# Side-chain edits in a minibinder for pyridoxamine 5'-phosphate oxidase

The starting design was a 63-residue minibinder modelled against pyridoxamine 5'-phosphate oxidase from Acidimicrobiales.

Target: MSIEVPISQLPDELARREFGYLVTVGDDARAHVIALRTRVVRGADGAVVLRFETGSGRASRNVAGRPTVTVVFPPVELPHTEAGDMTLIVDGVARIADGSIDDALDVTPTWAVLHRAAPPLDPPSTSPSSSSSPS

Starting design: HLRDFDVFFEDGPVMVIEAESLEEALEILHTLMSPPLGRGEKIRARIEWKVGDEPRSVDVLQS

Structure prediction before any mutation:
Amino acid sequence: MSIEVPISQLPDELARREFGYLVTVGDDARAHVIALRTRVVRGADGAVVLRFETGSGRASRNVAGRPTVTVVFPPVELPHTEAGDMTLIVDGVARIADGSIDDALDVTPTWAVLHRAAPPLDPPSTSPSSSSSPS
Amino acid sequence: HLRDFDVFFEDGPVMVIEAESLEEALEILHTLMSPPLGRGEKIRARIEWKVGDEPRSVDVLQS
């Protein structure tokens, strides 16, 4: 189940979501994921922009070569909205923010949805033993 | 300190999660299992990382 979110409503949806998982793709076509603090800022024309203060050179290098990104925000407890406990997924175009400072990235959103959270994962294990699973 | 957790899906792609701990990497992975990544089928993956030069791994399932 997914619910499209108008870009103009993103500041409201992000009000309690401090961290997003920034997904970028490298030249080897592999995904890289890192958790980053997210701020909503306004561009010169008042457009919604998501700002990330990256500490990761890999995210910045990926964006330089492949600027299309996805940001995934985990569910938050939103007791007053129908969208509580939903994952927020935002597609956008990233650019490295001006200057040589802090490796900031600005993401201009192009699409956003709320999606039902995934079922829980089983507890991790170190590997199955050589004995087969009971079947 | 961030480290790389290489995630190998049994029938699909490879990704790298940069995280401070296995617990954080698992939380990130769980969130990503929503679409667009998940399709409602059980997911099997192996996560590999290193402590110093020592390899570590766990298997992860979605029940």

The binder's second strand paired with the target's backbone at Ala31 and Val33. Its helix lay against target Tyr21, Val33, Val72, Pro74 and the stretch from His115 to Leu121, while its fourth strand followed the target's C-terminal tail.

All structures and binding effects were computed from modelled interfaces, and none was measured. Each variant was made from the best design so far, the incumbent, and compared with it. Edits always refer to the binder.

## 1. D4Y/E18D/R46Q/Q62K

Binder Asp4 had formed a salt bridge with target Arg58, Glu18 had engaged target His32 to Ile34, Arg46 had grazed target Ser127, and Gln62 had contacted target Pro119 and Leu121. The variant showed a large loss of predicted affinity. Only Asp18 retained its partners. The binder shifted, and its His30 lost hydrogen bonds to the target backbone at Ala118 and Pro119, which may have contributed.

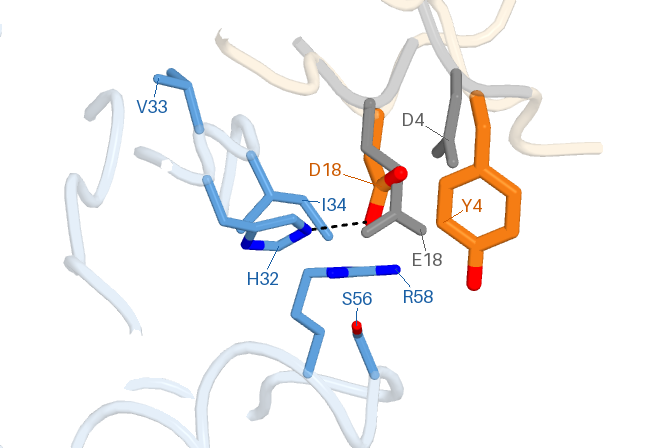
E18D and D4Y near target His32, Ile34 and Arg58, with old side chains gray, new ones orange and target residues blue. Each close-up shows one of several predicted models, with close polar atoms joined by dashes; the text counts only contacts that most of the models share.

## 2. S34T/R46Y

Ser34, in the binder's helix, had hydrogen-bonded to the backbone of target Arg116 and Ala118; Arg46 was peripheral. With these edits, the modelled hold on the target was essentially unchanged. Tyr46 made no stable contact, while Thr34 hydrogen-bonded to target Thr87 and touched His115, perhaps an even exchange.

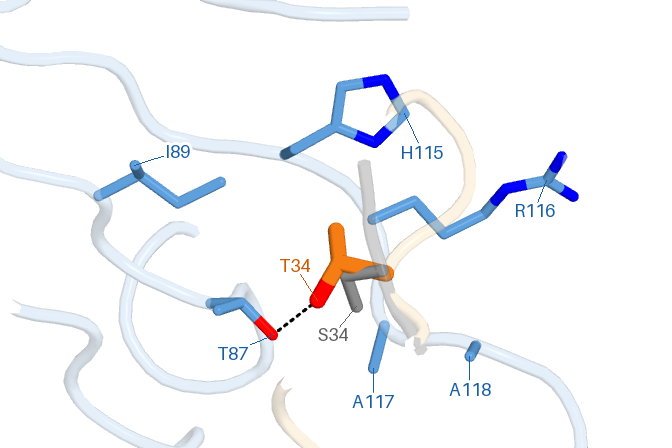
S34T beside target Thr87, His115, Arg116 and Ala118.

## 3. D4S/D59Y

Binder Asp4 had bridged to target Arg58, and Asp59 had paired through its backbone with target Ser125. Together, the edits had little effect on predicted binding. Tyr59 preserved the pairing and lay along target Thr126 to Pro128. The salt bridge vanished, so it was either dispensable or offset by the new packing.

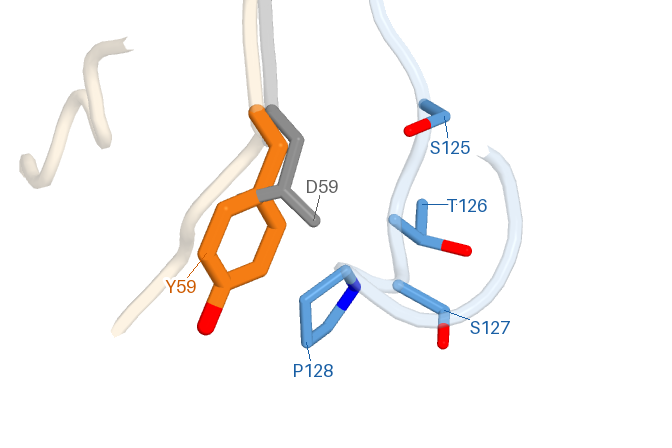
D59Y alongside target Ser125 to Pro128.

## 4. D4V/L26I/L32M/Q62H

Binder Leu32 had rested against target Val33 and Val72, and Leu26 against Pro124; Asp4 and Gln62 had reached target Arg58 and Pro119, respectively. Bearing these substitutions, the binder was predicted to bind much less strongly. Met32 additionally reached target Val23, but the other edited residues disengaged. The longer methionine may have displaced the helix, since the binder moved and its His30 again lost its backbone bonds.

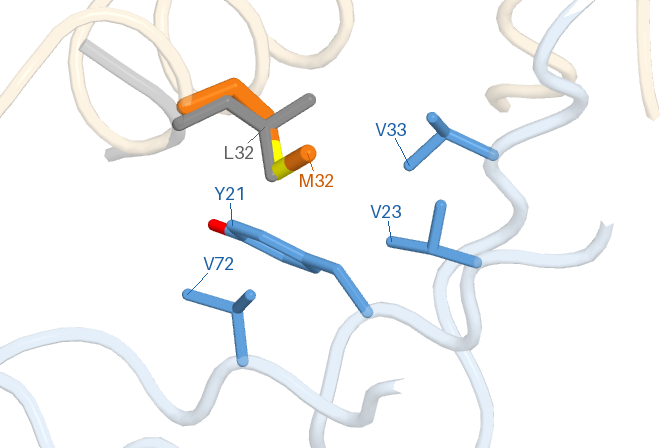
L32M among target Tyr21, Val23, Val33 and Val72.

## 5. T31S/S57H/V58K/D59N

Binder Thr31 had touched target Tyr21 and Pro74, while Ser57, Val58 and Asp59 had lined target Pro124 to Ser127. Predicted affinity fell sharply. Ser31, lacking threonine's methyl group, hydrogen-bonded to target Tyr21 but lost Pro74. The binder moved, its edited strand residues left the tail and its His30 bonds broke, so the damage was probably distributed.

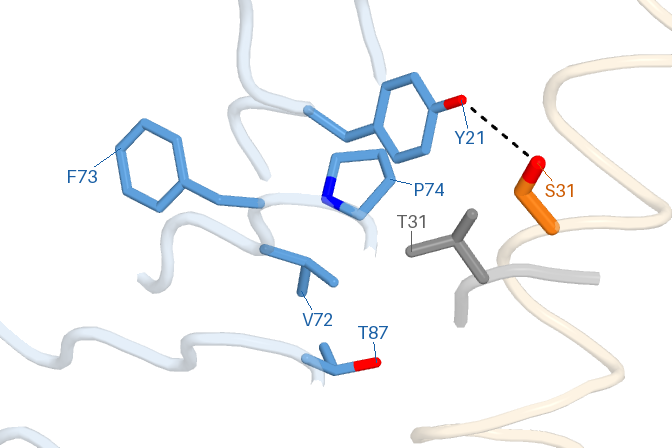
T31S near target Tyr21 and Pro74.

## 6. P35E/D59M

Binder Pro35 had leaned against target His115, and Asp59 had paired with target Ser125. With this pair, the modelled hold loosened. Glu35 only skimmed target His115 and Ala117, Met59 disengaged, and the repositioned binder lost its His30 backbone bonds. A flexible, charged side chain may have been a poor replacement for the compact proline ring.

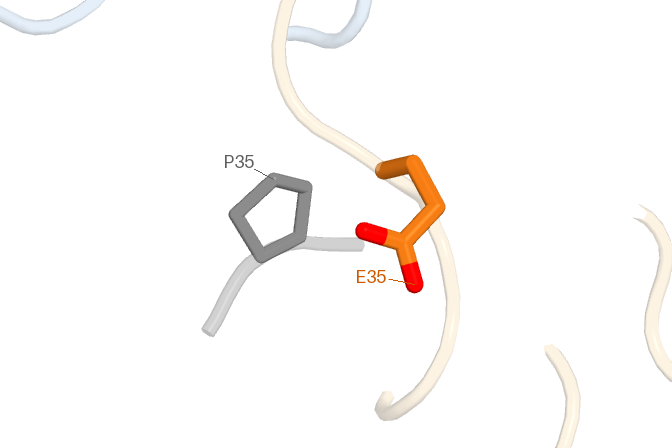
P35E, with the old binder superposed on the new pose and no target residue close enough to draw.

## 7. G38Q/Q62M

Binder Gly38 had made no lasting contact, whereas Gln62 had engaged target Pro119 and Leu121. These edits improved predicted binding, and the variant became the incumbent. Gln38 extended along target His115 to Ala118 and hydrogen-bonded to the Ala117 backbone; Met62 had no partner. As the binder resettled, its Leu37 reached target Ala118, and its His30 lost the bond to Ala118 but kept that to Pro119. Covering more of this loop plausibly explained the gain, although neither edit was tested alone.

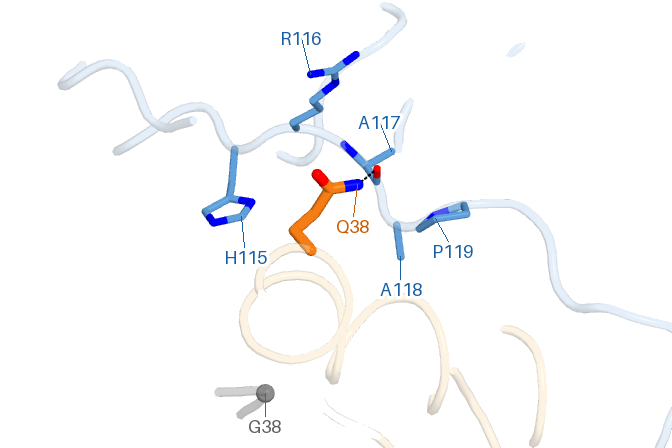
G38Q beside target His115 to Pro119, with the old binder superposed on the new pose.

## 8. L32Q/L37V

Binder Leu32 had contacted target Val33 and Val72, and Leu37 had met target Ala118. Bearing both substitutions, the binder was expected to bind far more weakly. It could not be placed reliably, so its contacts were unknown. A polar amide would probably suit the valine patch poorly, and the shortened residue 37 may have added to the cost.

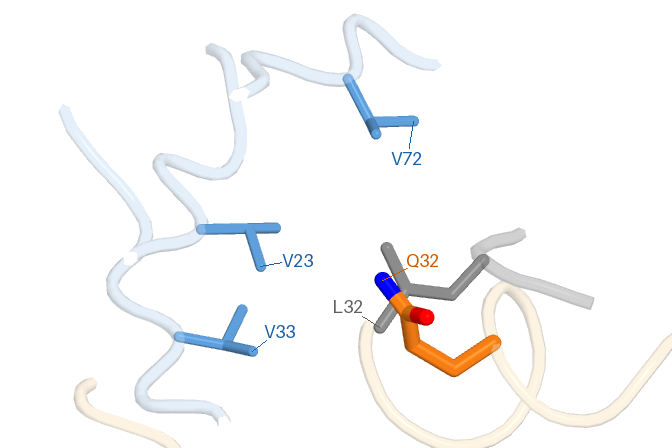
L32Q near target Val23, Val33 and Val72.

## 9. D6G/V16I/L32Y/V60I

In the incumbent, Asp6 had formed a salt bridge with target Arg30, Val16 had paired with target Ala31 and Val33, Leu32 had occupied the valine patch, and Val60 had touched target Thr126. The result was a large loss of predicted affinity. Again no trustworthy arrangement emerged. Crowding by tyrosine and removal of the salt bridge were both possible causes.

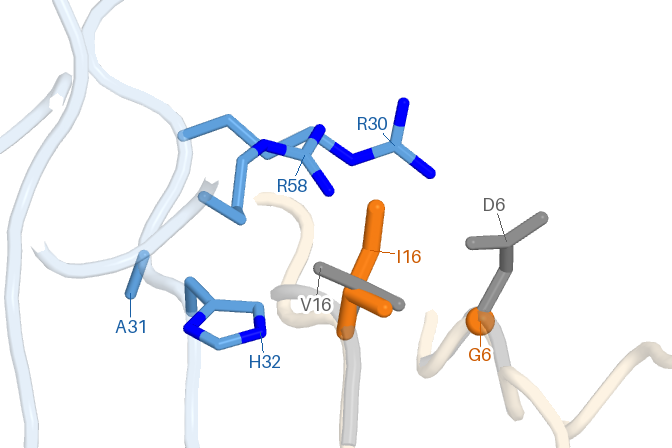
V16I and D6G near target Arg30, His32 and Arg58, with the variant superposed on the earlier design's pose.

## 10. L2W/D59Y

Binder Leu2 had touched target Ile34, and the Asp59 backbone had by now paired with target Ser127. With these edits, the predicted hold slackened. Trp2 still met target Ile34, but Tyr59 found no partner, unlike in variant 3. Its packing seemingly depended on how the tail lay, though the bulky tryptophan could also have been responsible.

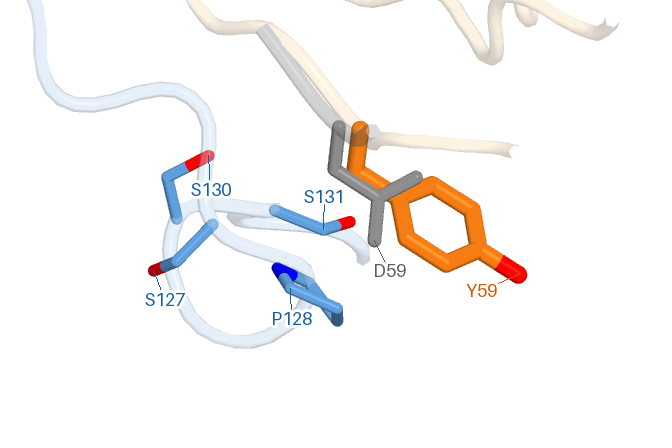
D59Y near target Ser127, Pro128, Ser130 and Ser131.

## 11. M15E/V16I/Q38A/D59E

Binder Met15 had lain against target Ala31, Val16 had paired with the target strand, Gln38 had covered target His115 to Ala118, and Asp59 had bonded to target Ser127. The edits severely impaired predicted binding. Ile16 kept the pairing and added contacts with target Arg30, His32 and Arg58, but Glu59 disengaged. Ala38 was probably too short to cover the loop, and Glu15 placed a charge against nonpolar target Ala31.

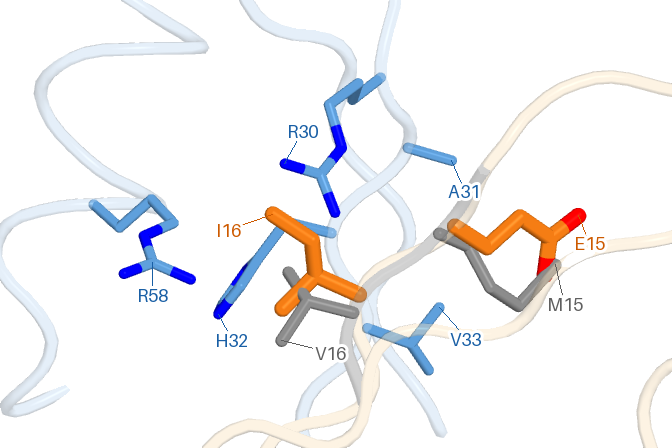
V16I and M15E beside target Arg30 to Val33 and Arg58.

## 12. P13N/S34G/S57A/L61V

Binder Pro13 had lacked a partner, Ser34 had bonded to the backbone of target Arg116 and Ala118, Ser57 had bonded to target Ser129, and Leu61 had grazed target Ser125. The substituted binder was predicted to bind more strongly and became the incumbent. None of the new residues made more than glancing contact. However, binder Leu37 and Gln38 exchanged target Ala118 for Pro119, and Met15 gained target Val33. Glycine may have let the loop settle differently, but the contacts did not clearly explain the gain.

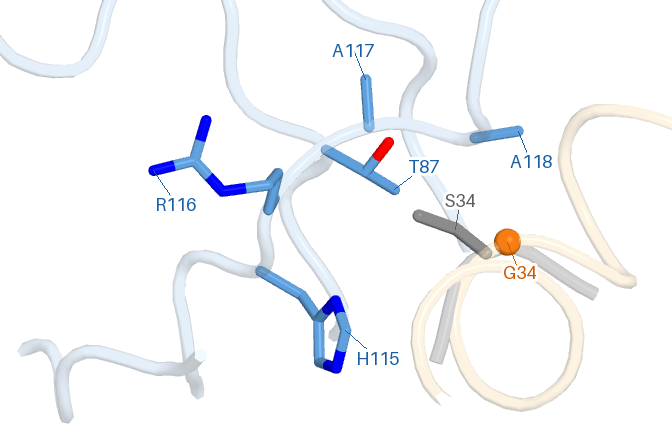
S34G near target Thr87 and His115 to Ala118.

## 13. V14Y/R46N

Binder Val14 had touched target Arg30 and paired with the Ala31 backbone, while Arg46 had brushed target Ser132. Predicted affinity dropped steeply. Asn46 made no contact. Tyr14 still met target Arg30 but lost the backbone bond, and neighbouring Met15 lost target Val33, suggesting that the large ring frayed the strand pairing.

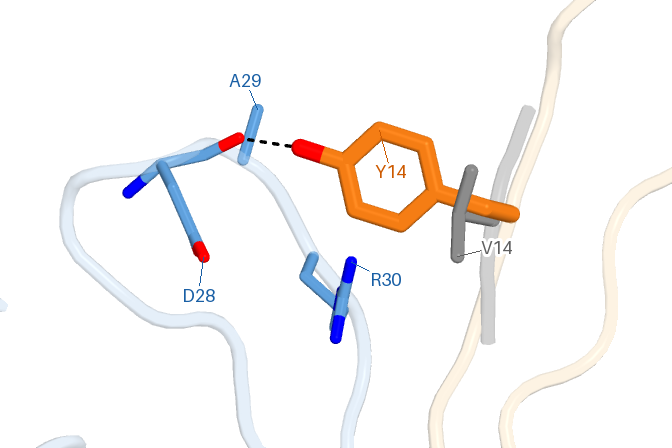
V14Y beside target Asp28, Ala29 and Arg30.

## 14. M33E/Q38E

Binder Met33 had made no persistent contact; Gln38 had touched target His115, Arg116 and Pro119 and bonded to the Ala117 backbone. With both edits, the modelled hold loosened greatly. Glu38 made only a hydrogen bond to target His115, and binder His30 and Leu37 lost packing against the loop. A charged carboxylate probably suited this surface less well than a neutral side chain, although Glu33, still without a partner, might have disturbed the helix.

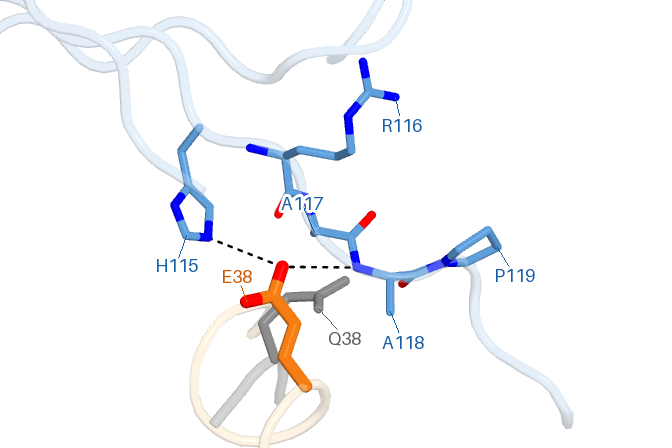
Q38E beside target His115 to Pro119.

## 15. L2V/D4E/E24D/R46G

Binder Leu2 had touched target Ile34 and Asp4 had bridged to Arg58, while Glu24 and Arg46 had skimmed target Ala35 and Ser132, respectively. The edits markedly impaired predicted binding. Glu4 preserved the salt bridge, but the others lost contact, and the binder moved, taking its His30 off the target loop. Glycine may have destabilized the binder's third strand, an effect that contacts alone could not establish.

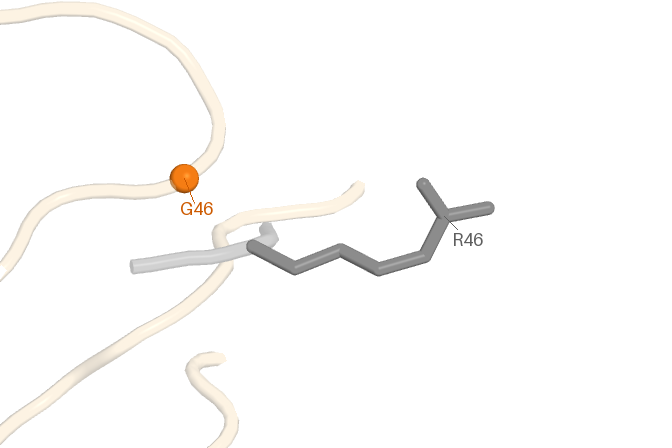
R46G, with the old binder superposed on the new pose and no target residue near enough to draw.

## 16. D4E/N13S/Q38L/V58L

Binder Asp4 had engaged target Arg58, Asn13 had been unpartnered, Gln38 had spanned target His115 to Pro119, and Val58 had touched target Pro128. The variant was predicted to bind with about unchanged strength. Glu4 kept the salt bridge, while Ser13 and Leu58 made no stable contact. Leu38 retained target Arg116 and Pro119 without a hydrogen bond, suggesting that packing here mattered more than the amide.

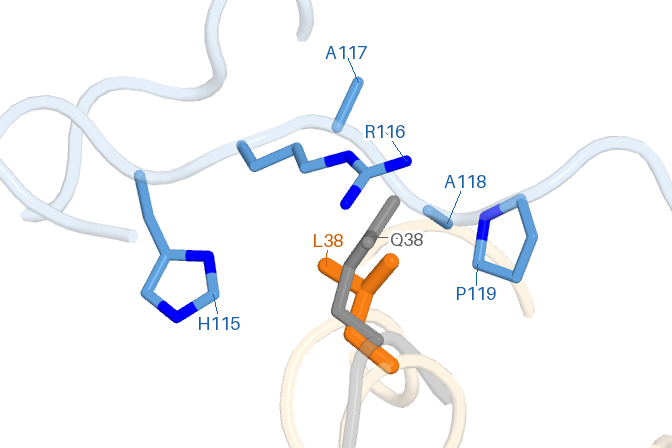
Q38L beside target His115 to Pro119.

## 17. D4T/L37Y/Q38I/D59A

Binder Leu37 and Gln38 had both contacted the target loop at Pro119, Asp4 had bridged to target Arg58, and Asp59 had brushed the tail. A large loss of predicted affinity followed. Ile38 merely grazed target Ala118, and the other edited residues disengaged. The binder moved, losing its Val14 and His30 bonds to the target backbone. Bulky tyrosine and β-branched isoleucine may have fitted the loop poorly.

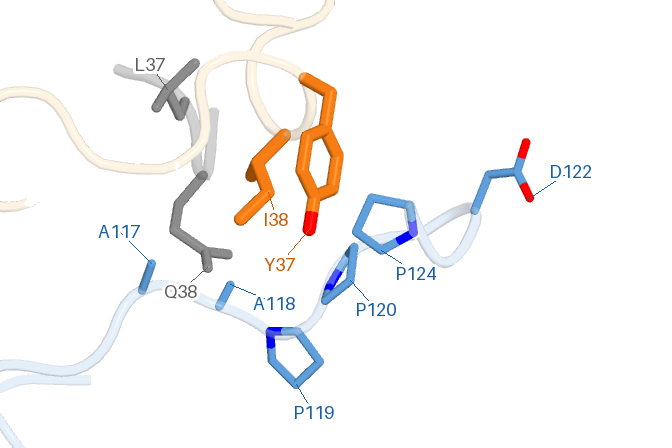
Q38I and L37Y near target Ala117 to Pro120, with the old binder superposed on the new pose.

## The final design and what the target favors

The best design was variant 12, carrying P13N/S34G/G38Q/S57A/L61V/Q62M. Its predicted binding was far better than that of the start, and its interface was modelled with confidence.

Final design: HLRDFDVFFEDGNVMVIEAESLEEALEILHTLMGPPLQRGEKIRARIEWKVGDEPRAVDVVMS

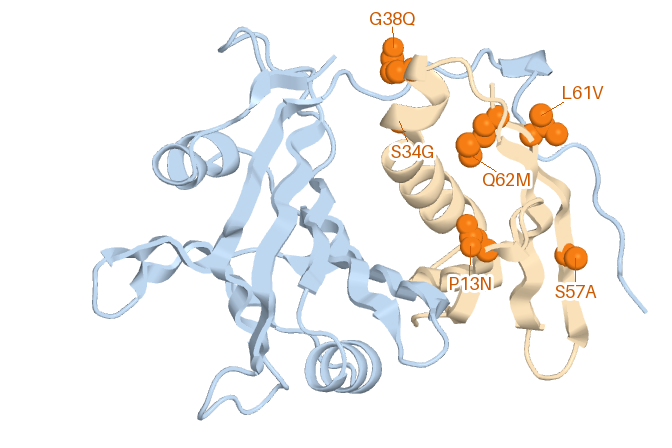
The final complex, with the target pale blue, the binder pale orange and side chains differing from the start as orange spheres.

Because edits always came in groups, preferences at single positions remained inferences. The predictions favored backbone pairing of binder residues 14 to 18 with target Ala31 and Val33, with a compact valine at 14 and nonpolar methionine at 15. Against target Tyr21, Val33, Val72 and Pro74, they favored binder Thr31 and Leu32; every variant that replaced this leucine, whether with a longer, polar or aromatic residue, fared much worse.

Along target His115 to Leu121, the predictions favored binder His30, Pro35, Leu37 and a neutral residue with reach at 38, either glutamine or leucine. Every variant seen to lose the bond from His30 to the target Pro119 backbone was predicted to bind less well. The salt bridge to target Arg58, the hydrogen bonds of binder Ser34 and individual tail contacts appeared more negotiable. The changes to avoid, on these predictions, were aromatic bulk at binder positions 14, 32 and 37, negative charge at 15, 35 and 38, and a short or β-branched side chain at 38.